# Mutating a nanobody against a phosphotransferase system IIB component

The target is a phosphotransferase system IIB component from Bacillota.

Target sequence: MRQSVGQIVQAVGGKENIIAATHCVTRLRFALKDEGKVDKEALENIDIVKGSFSVNGQFQVVIGQGLVDKVYNEMVEMTGIGRATKQDIKDAAEKN

Starting nanobody, numbered sequentially along the chain: QVQLVESGGGSVQAGGSLRLSCAASGSTFRISPMGWYRQAPGKQRELVAAITKRGTTNYADFVKGRFTISRDNAKNTVYLQMNSLKPEDTAVYYCKAKQRPRDEPYLLRSYWGQGTQVTVSS

The predicted pose of the binder on its target:
């Protein structure tokens, strides 16, 4: 678990590239400083990653129901980013 | 449709080596990650190693430098060199590949091989 979470953070450009992050039932949702830093091939090489896409200024990583909460919690602990609401992510994506 | 065929499994004494191969055939366009998982009786299937077309590798922590994954892109074949084998490595080893379908660019489709038995005796 912790190894895969670290790999996700690296694949989205490192913790410095993350403005804010939240999750829904199945996906992590990121507001990133620069989506061009996303290494999609590395991301797809991560065991728990089922896909990824960008929509409405958010970069989203598909994890799946039942695991995404644990992944998000581990990511917040590892990176020290604050927990965010879906509105926080929308606000961060618009200002960036 | 993608078929994955593993080979190279067998029995070996502790400290020995084995090399696994997995060849992908069929509609192999847009296959990037290929890798190895293993499952011992009564345990969950777990990642061993994975590698992309660009050669980016991902090893499980328990590998600790004993196994090396490599890939021949021209043959759509992935290899796992297993050195310093331990009885704890005894498992069925499965090849896995992920493919990005032409009509579904956001989600990956996974394919699995039939598995090859690796047995490491004391």
């Amino acid at each position: 678990m912790r190894q895969s979470v670290g790999q996700i953070v690296q694949a989205v450009g490192g913790k410095e590239n993350i403005i804010a992050a939240t999750h829904c039932v199945t996906r992590l949702r990121f507001a990133l400083k620069d989506e061009g830093k996303v290494d999609k091939e590395a991301l797809e090489n991560i065991d728990i990653v089922k896909g990824s896409f960008s929509v409405n200024g958010q970069f989203q990583v598909v994890i799946g129901q039942g695991l995404v909460d644990k992944v998000y919690n581990e990511m917040v602990e590892m990176t020290g980013i604050g927990r965010a609401t879906k509105q926080d992510i929308k606000d961060a994506a618009e200002k960036n | 449709q993608v078929q994955l065929v593993e080979s190279g499994g067998g029995s070996v004494q502790a400290g020995g080596s084995l090399r696994l191969s997995c060849a992908a055939s069929g509609s192999t366009f847009r296959i990037s990650p290929m890798g190895w998982y293993r499952q011992a009786p009564g345990k969950q299937r777990e990642l061993v190693a994975a590698i992309t077309k660009r050669g980016t590798t991902n090893y499980a922590d328990f590998v600790k430098g004993r196994f090396t994954i490599s890939r021949d892109n021209a043959k759509n074949t992935v290899y796992l060199q297993m050195n310093s084998l331990k009885p704890e490595d005894t498992a069925v080893y499965y090849c896995k590949a992920k493919q990005r379908p032409r009509d579904e660019p956001y989600l990956l489709r996974s394919y699995w091989g039939q598995g090859t038995q690796v047995t490491v005796s004391s």

All structures and effects described here are computational predictions, not measurements.

## CDR3 and the target strand

The first mutant changes the nanobody's tyrosine 106 to histidine and leucine 107 to phenylalanine, both in CDR3. Predicted affinity is about the same, so the starting design remains the running best. His106 keeps tyrosine's backbone hydrogen bonding with target Ser52 and its contact with target Phe53, while Phe107 takes over from leucine against target Val62. Backbone pairing does not call for a particular side chain, which may explain the tolerance.

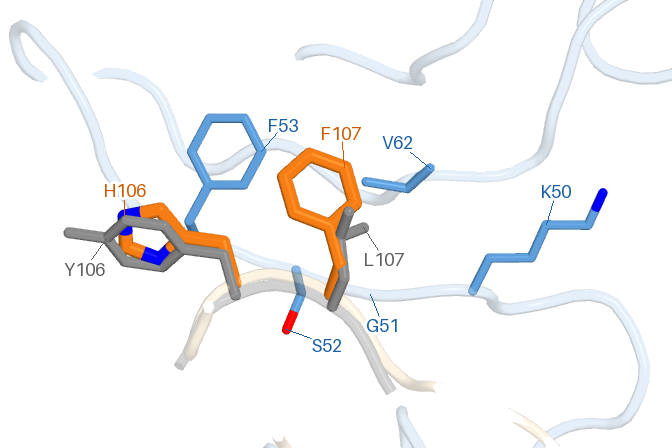
Tyrosine 106 to histidine and leucine 107 to phenylalanine near target Ser52, Phe53 and Val62, with old side chains gray, new ones orange and target residues blue. Each close-up shows one of several predicted models, with close polar atoms joined by dashes; a bond that most other predictions lack is treated as absent in the text.

Changing tyrosine 106 to tryptophan and leucine 108 to serine makes predicted affinity far lower. The original Leu108 lies against target Glu44 and Lys50 and pairs with the Lys50 backbone. The mutant cannot be placed reliably on the target. Serine may leave too little packing surface, or tryptophan may be too bulky.

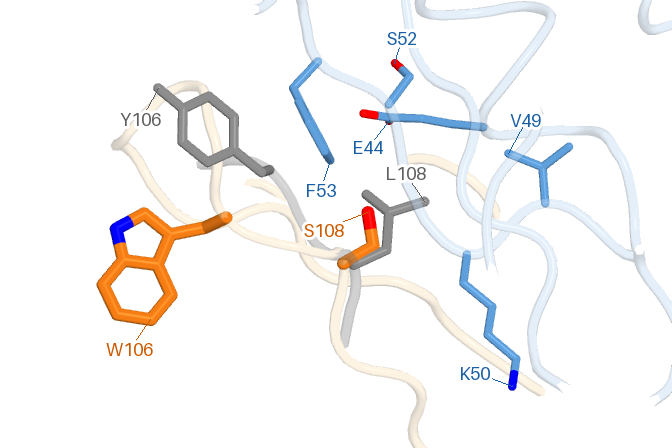
Tyrosine 106 to tryptophan and leucine 108 to serine, with target Glu44, Lys50, Ser52 and Phe53.

## CDR2 and CDR3, from helix to strand

With threonine 52 changed to tyrosine in CDR2, predicted affinity is much lower. Threonine fits against Glu41 and Asn45 of a target helix and hydrogen bonds to Glu41. No dependable complex emerges with tyrosine, whose ring is probably too large for this spot.

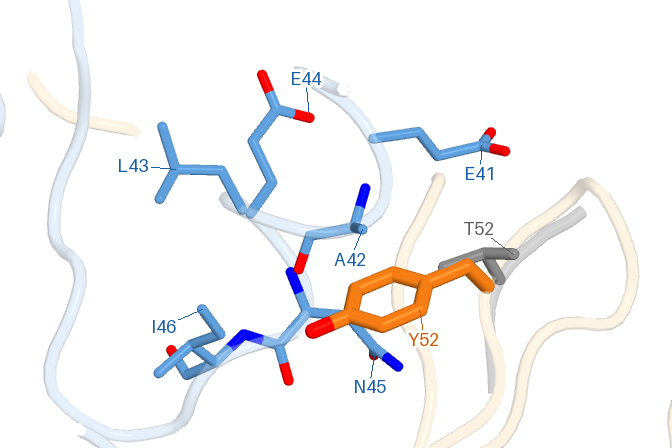
Threonine 52 to tyrosine, overlaid on the earlier design's pose, beside target residues Glu41 to Ile46.

Isoleucine 51 to threonine, together with leucine 108 to glutamine, gives lower predicted affinity. Position 51 only grazes target Asn45 before and after. Gln108 keeps the backbone pairing with target Lys50 and still touches Glu44, but loses leucine's packing against Lys50. The nanobody's Arg54 also loses its salt bridge to target Asp39. A polar residue may cover the lysine's hydrocarbon stem less well, though Thr51 could share the blame.

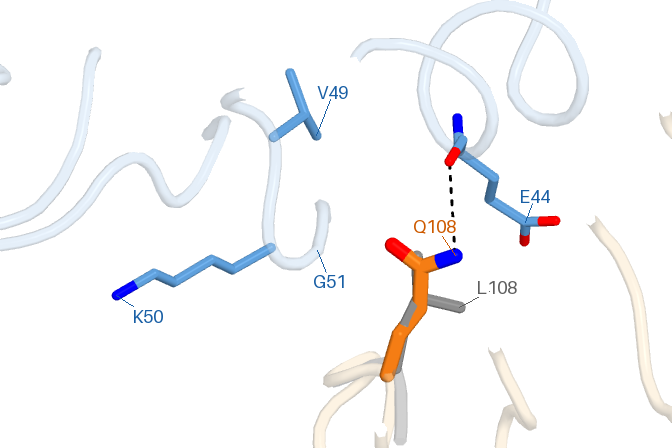
Leucine 108 to glutamine, with target Glu44, Val49, Lys50 and Gly51.

Predicted affinity is far lower when isoleucine 51 becomes proline and leucine 107 becomes methionine. The original residues brush target Asn45 and rest on target Val62, respectively, and the mutant's placement is uncertain. Proline could distort the backbone leading into CDR2, but its effect cannot be separated from methionine's.

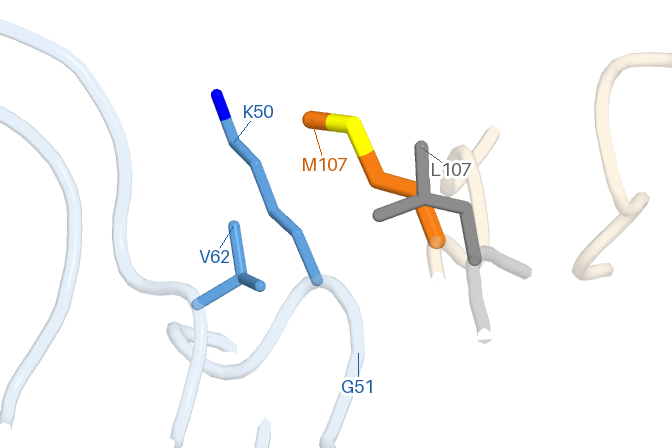
Leucine 107 to methionine near target Lys50, Gly51 and Val62.

Tyrosine 106 to phenylalanine leaves predicted affinity essentially unchanged. The backbone still pairs with target Ser52 and the ring still meets Phe53, so the tyrosine hydroxyl appears dispensable. The starting design is still the running best.

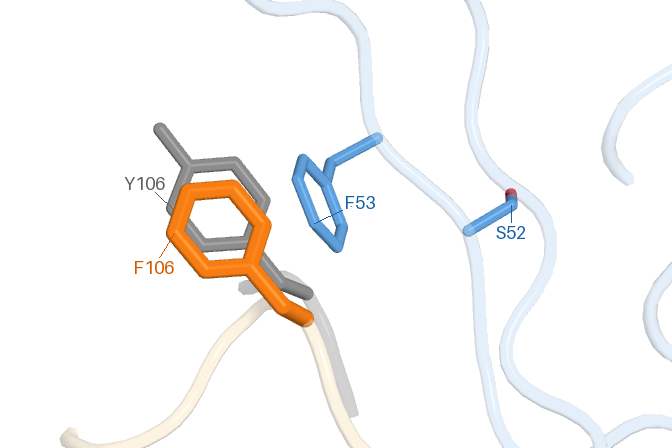
Tyrosine 106 to phenylalanine beside target Ser52 and Phe53.

## CDR2 along the helix

Next, threonine 56 becomes glutamine, and predicted affinity is higher. Threonine contributes a backbone hydrogen bond to target Asn45. Glutamine keeps it, adds a hydrogen bond to target Asp39 and rests against Ala42. Nearby, the backbone of the nanobody's Lys53 gains a hydrogen bond to target Glu41, while Thr52 loses its own. The longer polar side chain seems to reach surface that threonine cannot, and this mutant becomes the running best.

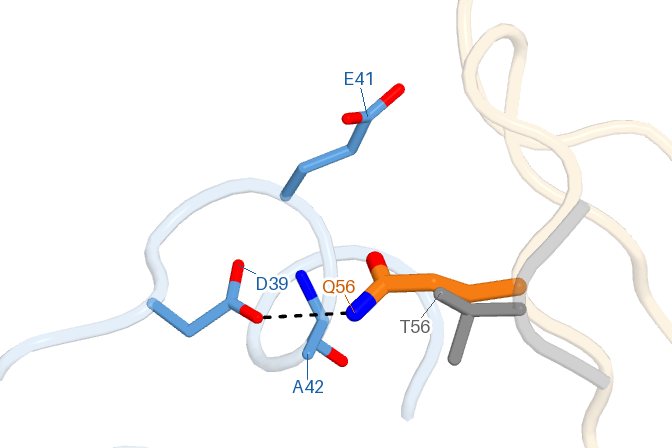
Threonine 56 to glutamine, with target Asp39, Glu41 and Ala42.

Changing threonine 52 to leucine while returning glutamine 56 to threonine yields much lower predicted affinity, with no trustworthy complex. The reversion removes the side chain that reaches target Asp39 and Ala42. Yet the starting design docks with Thr56, so suspicion falls mainly on Leu52. Like tyrosine, it may crowd target Glu41 and Asn45.

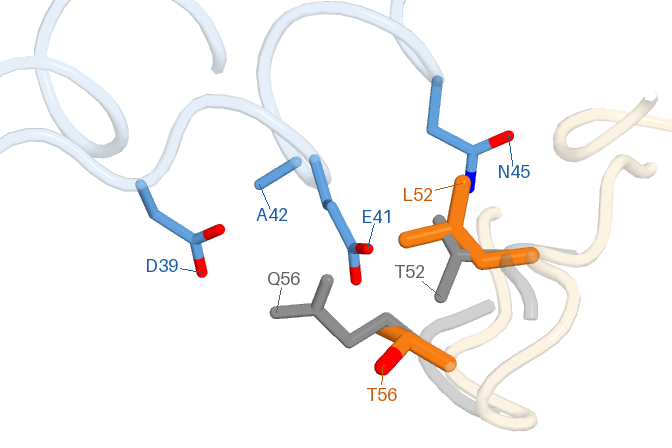
Threonine 52 to leucine and glutamine 56 to threonine near target Asp39, Glu41, Ala42 and Asn45.

## CDR3 and CDR1 around target Glu44

Tyrosine 106 to arginine with leucine 108 to phenylalanine produces no clear change in predicted affinity, and neither is kept. Arg106 maintains the contacts with target Ser52 and Phe53, so an aromatic ring seems unnecessary there. Phe108 preserves leucine's contacts with target Glu44, Lys50 and Gly51 and adds Val49. Meanwhile, target Glu41 regains its hydrogen bond with the nanobody's Thr52 but loses those with Ser32 and Lys53, so gains and losses may cancel.

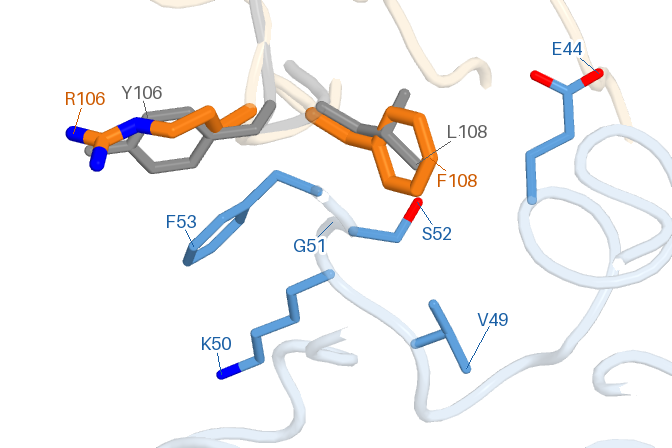
Leucine 108 to phenylalanine and tyrosine 106 to arginine, with target Glu44 and Val49 to Phe53.

For arginine 100 to proline, predicted affinity is far lower. This CDR3 arginine forms a salt bridge with target Glu44, although it also sits near the like-charged Lys40. The mutant has no well-defined position on the target. Proline removes the charge but also restricts the backbone, and it may force the loop out of shape.

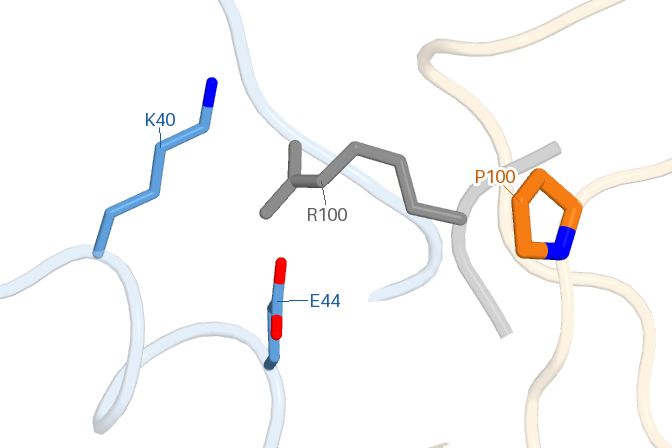
Arginine 100 to proline near target Lys40 and Glu44.

Proline 33 to valine in CDR1 and arginine 109 to glutamate in CDR3 together give higher predicted affinity, making a new running best. Valine sits against target Glu44 and Asn45 as proline does, and neither residue at 109 makes a lasting target contact.

The differences lie around them. The nanobody's Ser32 switches its hydrogen bond from target Glu41 to Glu44, Thr52 bonds to Glu41 again, and the Ile51 backbone bonds to target Asn45. Arg100 also no longer lies close to target Lys40. Valine may let the loops settle differently, but neither mutation can be credited alone.

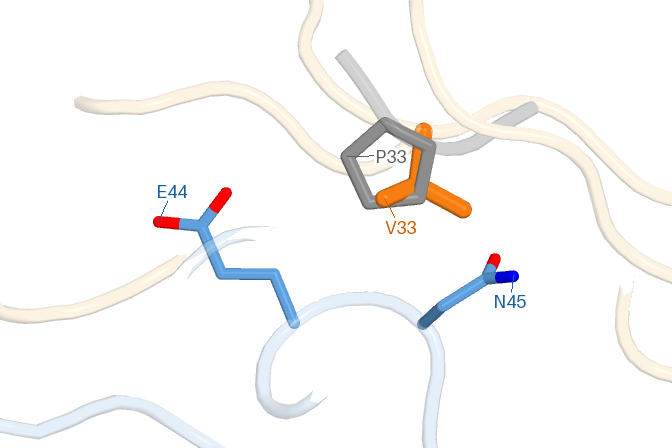
Proline 33 to valine, with target Glu44 and Asn45.

When valine 33 becomes tyrosine and alanine 50 becomes glutamine, predicted affinity is much lower. Val33 sits directly on the target helix, and Ala50, in CDR2, just reaches target Asn45. No convincing complex forms, plausibly because one or both larger side chains lack room.

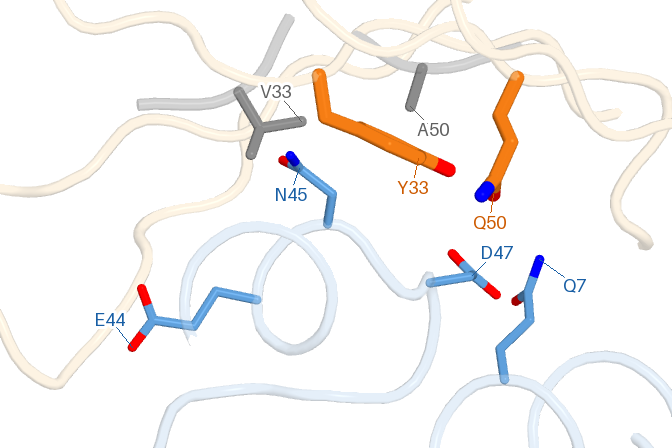
Valine 33 to tyrosine and alanine 50 to glutamine near target Gln7, Glu44, Asn45 and Asp47.

## The rim of the interface and the CDR2 polar contacts

Glutamate 104 to methionine, in CDR3, leaves predicted affinity about level and is not carried forward. Neither side chain engages the target consistently. The nanobody's Ile51 and Lys53 lose their backbone hydrogen bonds to the target, and Arg54 loses its salt bridge to target Asp39, suggesting that these contacts matter little.

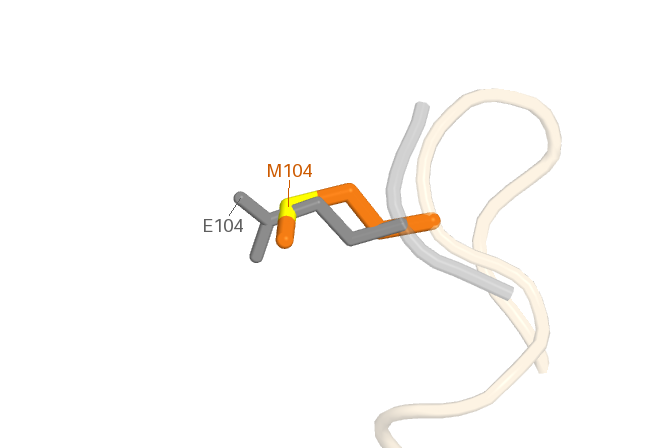
Glutamate 104 to methionine, with no target residue close enough to draw.

Predicted affinity is far lower with arginine 54 changed to asparagine and asparagine 58 to histidine. In the running best, Arg54 forms salt bridges with target Asp39 and Glu41 and lies against Glu41. Asn58 hydrogen bonds to target Gln7 and the Asn45 backbone. The mutant cannot be docked with any certainty. Asparagine lacks arginine's reach and charge, and histidine may not reproduce an amide's bonding geometry, so either could be responsible.

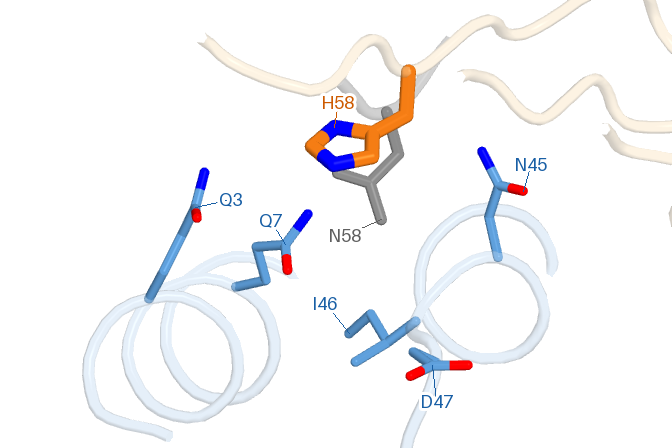
Asparagine 58 to histidine, with target Gln3, Gln7, Asn45, Ile46 and Asp47.

Lysine 53 to arginine in CDR2, paired with proline 101 to leucine in CDR3, gives higher predicted affinity, and both join the running best. Position 53 loses its backbone hydrogen bond to target Glu41, and position 101 has no persistent target contact either way. The nanobody's Ile51 loses its bond to target Asn45, while Arg54 loses its Asp39 salt bridge and its backbone bond to Glu41. These contacts do not explain the gain.

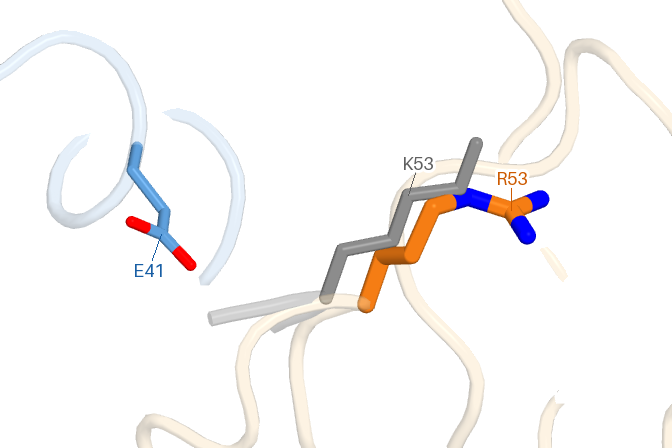
Lysine 53 to arginine beside target Glu41.

Arginine 100 to glutamine makes little difference to predicted affinity, so arginine stays. The salt bridge with target Glu44 gives way to a glancing contact. This suggests that proline's large penalty here comes from backbone constraint more than from lost charge.

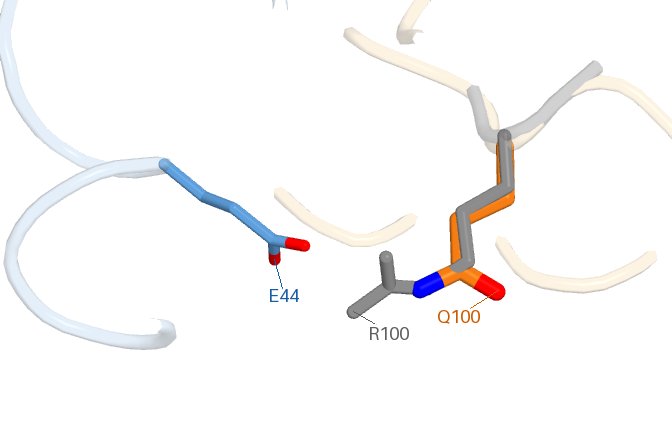
Arginine 100 to glutamine beside target Glu44.

## What this target wants

The best design overall carries proline 33 to valine, lysine 53 to arginine, threonine 56 to glutamine, proline 101 to leucine and arginine 109 to glutamate. Its predicted affinity is far higher than the starting nanobody's, and the complex is modelled with confidence.

Final sequence: QVQLVESGGGSVQAGGSLRLSCAASGSTFRISVMGWYRQAPGKQRELVAAITRRGQTNYADFVKGRFTISRDNAKNTVYLQMNSLKPEDTAVYYCKAKQRLRDEPYLLESYWGQGTQVTVSS

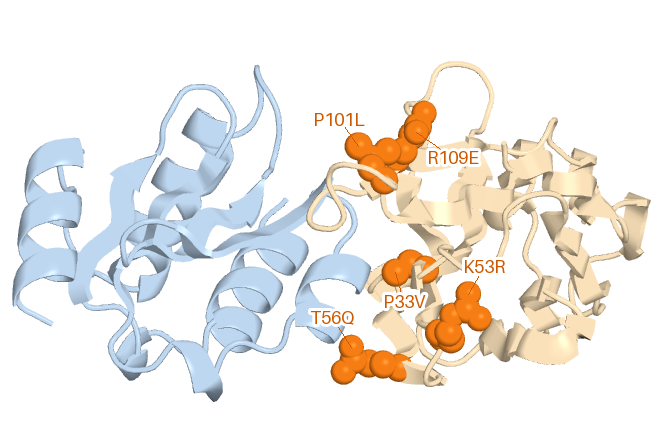
The final complex, with the target pale blue, the nanobody pale orange and side chains that differ from the start as orange spheres.

Against the target helix from Glu41 to Asn45, the predictions favor compact nanobody residues such as Val33, Ala50 and Thr52, with a longer polar side chain at 56. Gln56 is the only gain isolated by a single mutation, and in the final complex it touches target Glu41 and Ala42 and hydrogen bonds to the Ala42 backbone. Arg54 and Asn58 are worth retaining, though they are only tested together.

Along the target strand, the predictions favor backbone pairing from nanobody positions 106 and 108 to target Ser52 and Lys50. Position 106 accepts tyrosine, phenylalanine, histidine or arginine, while leucine or phenylalanine suits 107 and 108.

Other anchors are never mutated, so their importance is inferred from contacts alone. The nanobody's Lys98 hydrogen bonds to the backbone of target Glu44, Ile46 and Val49, its Tyr37 and Leu47 meet target Asp47, and its Tyr59 and Asp61 bond to target Gln3.

The predictions disfavor bulk at 52 and proline at 100. Less certainly, because the mutations come in pairs, they disfavor large residues at 33 and 50, proline at 51 and polar residues at 108. The target's acidic surface invites salt bridges, but those to Asp39 and Glu44 appear optional, and close fit seems to count for more.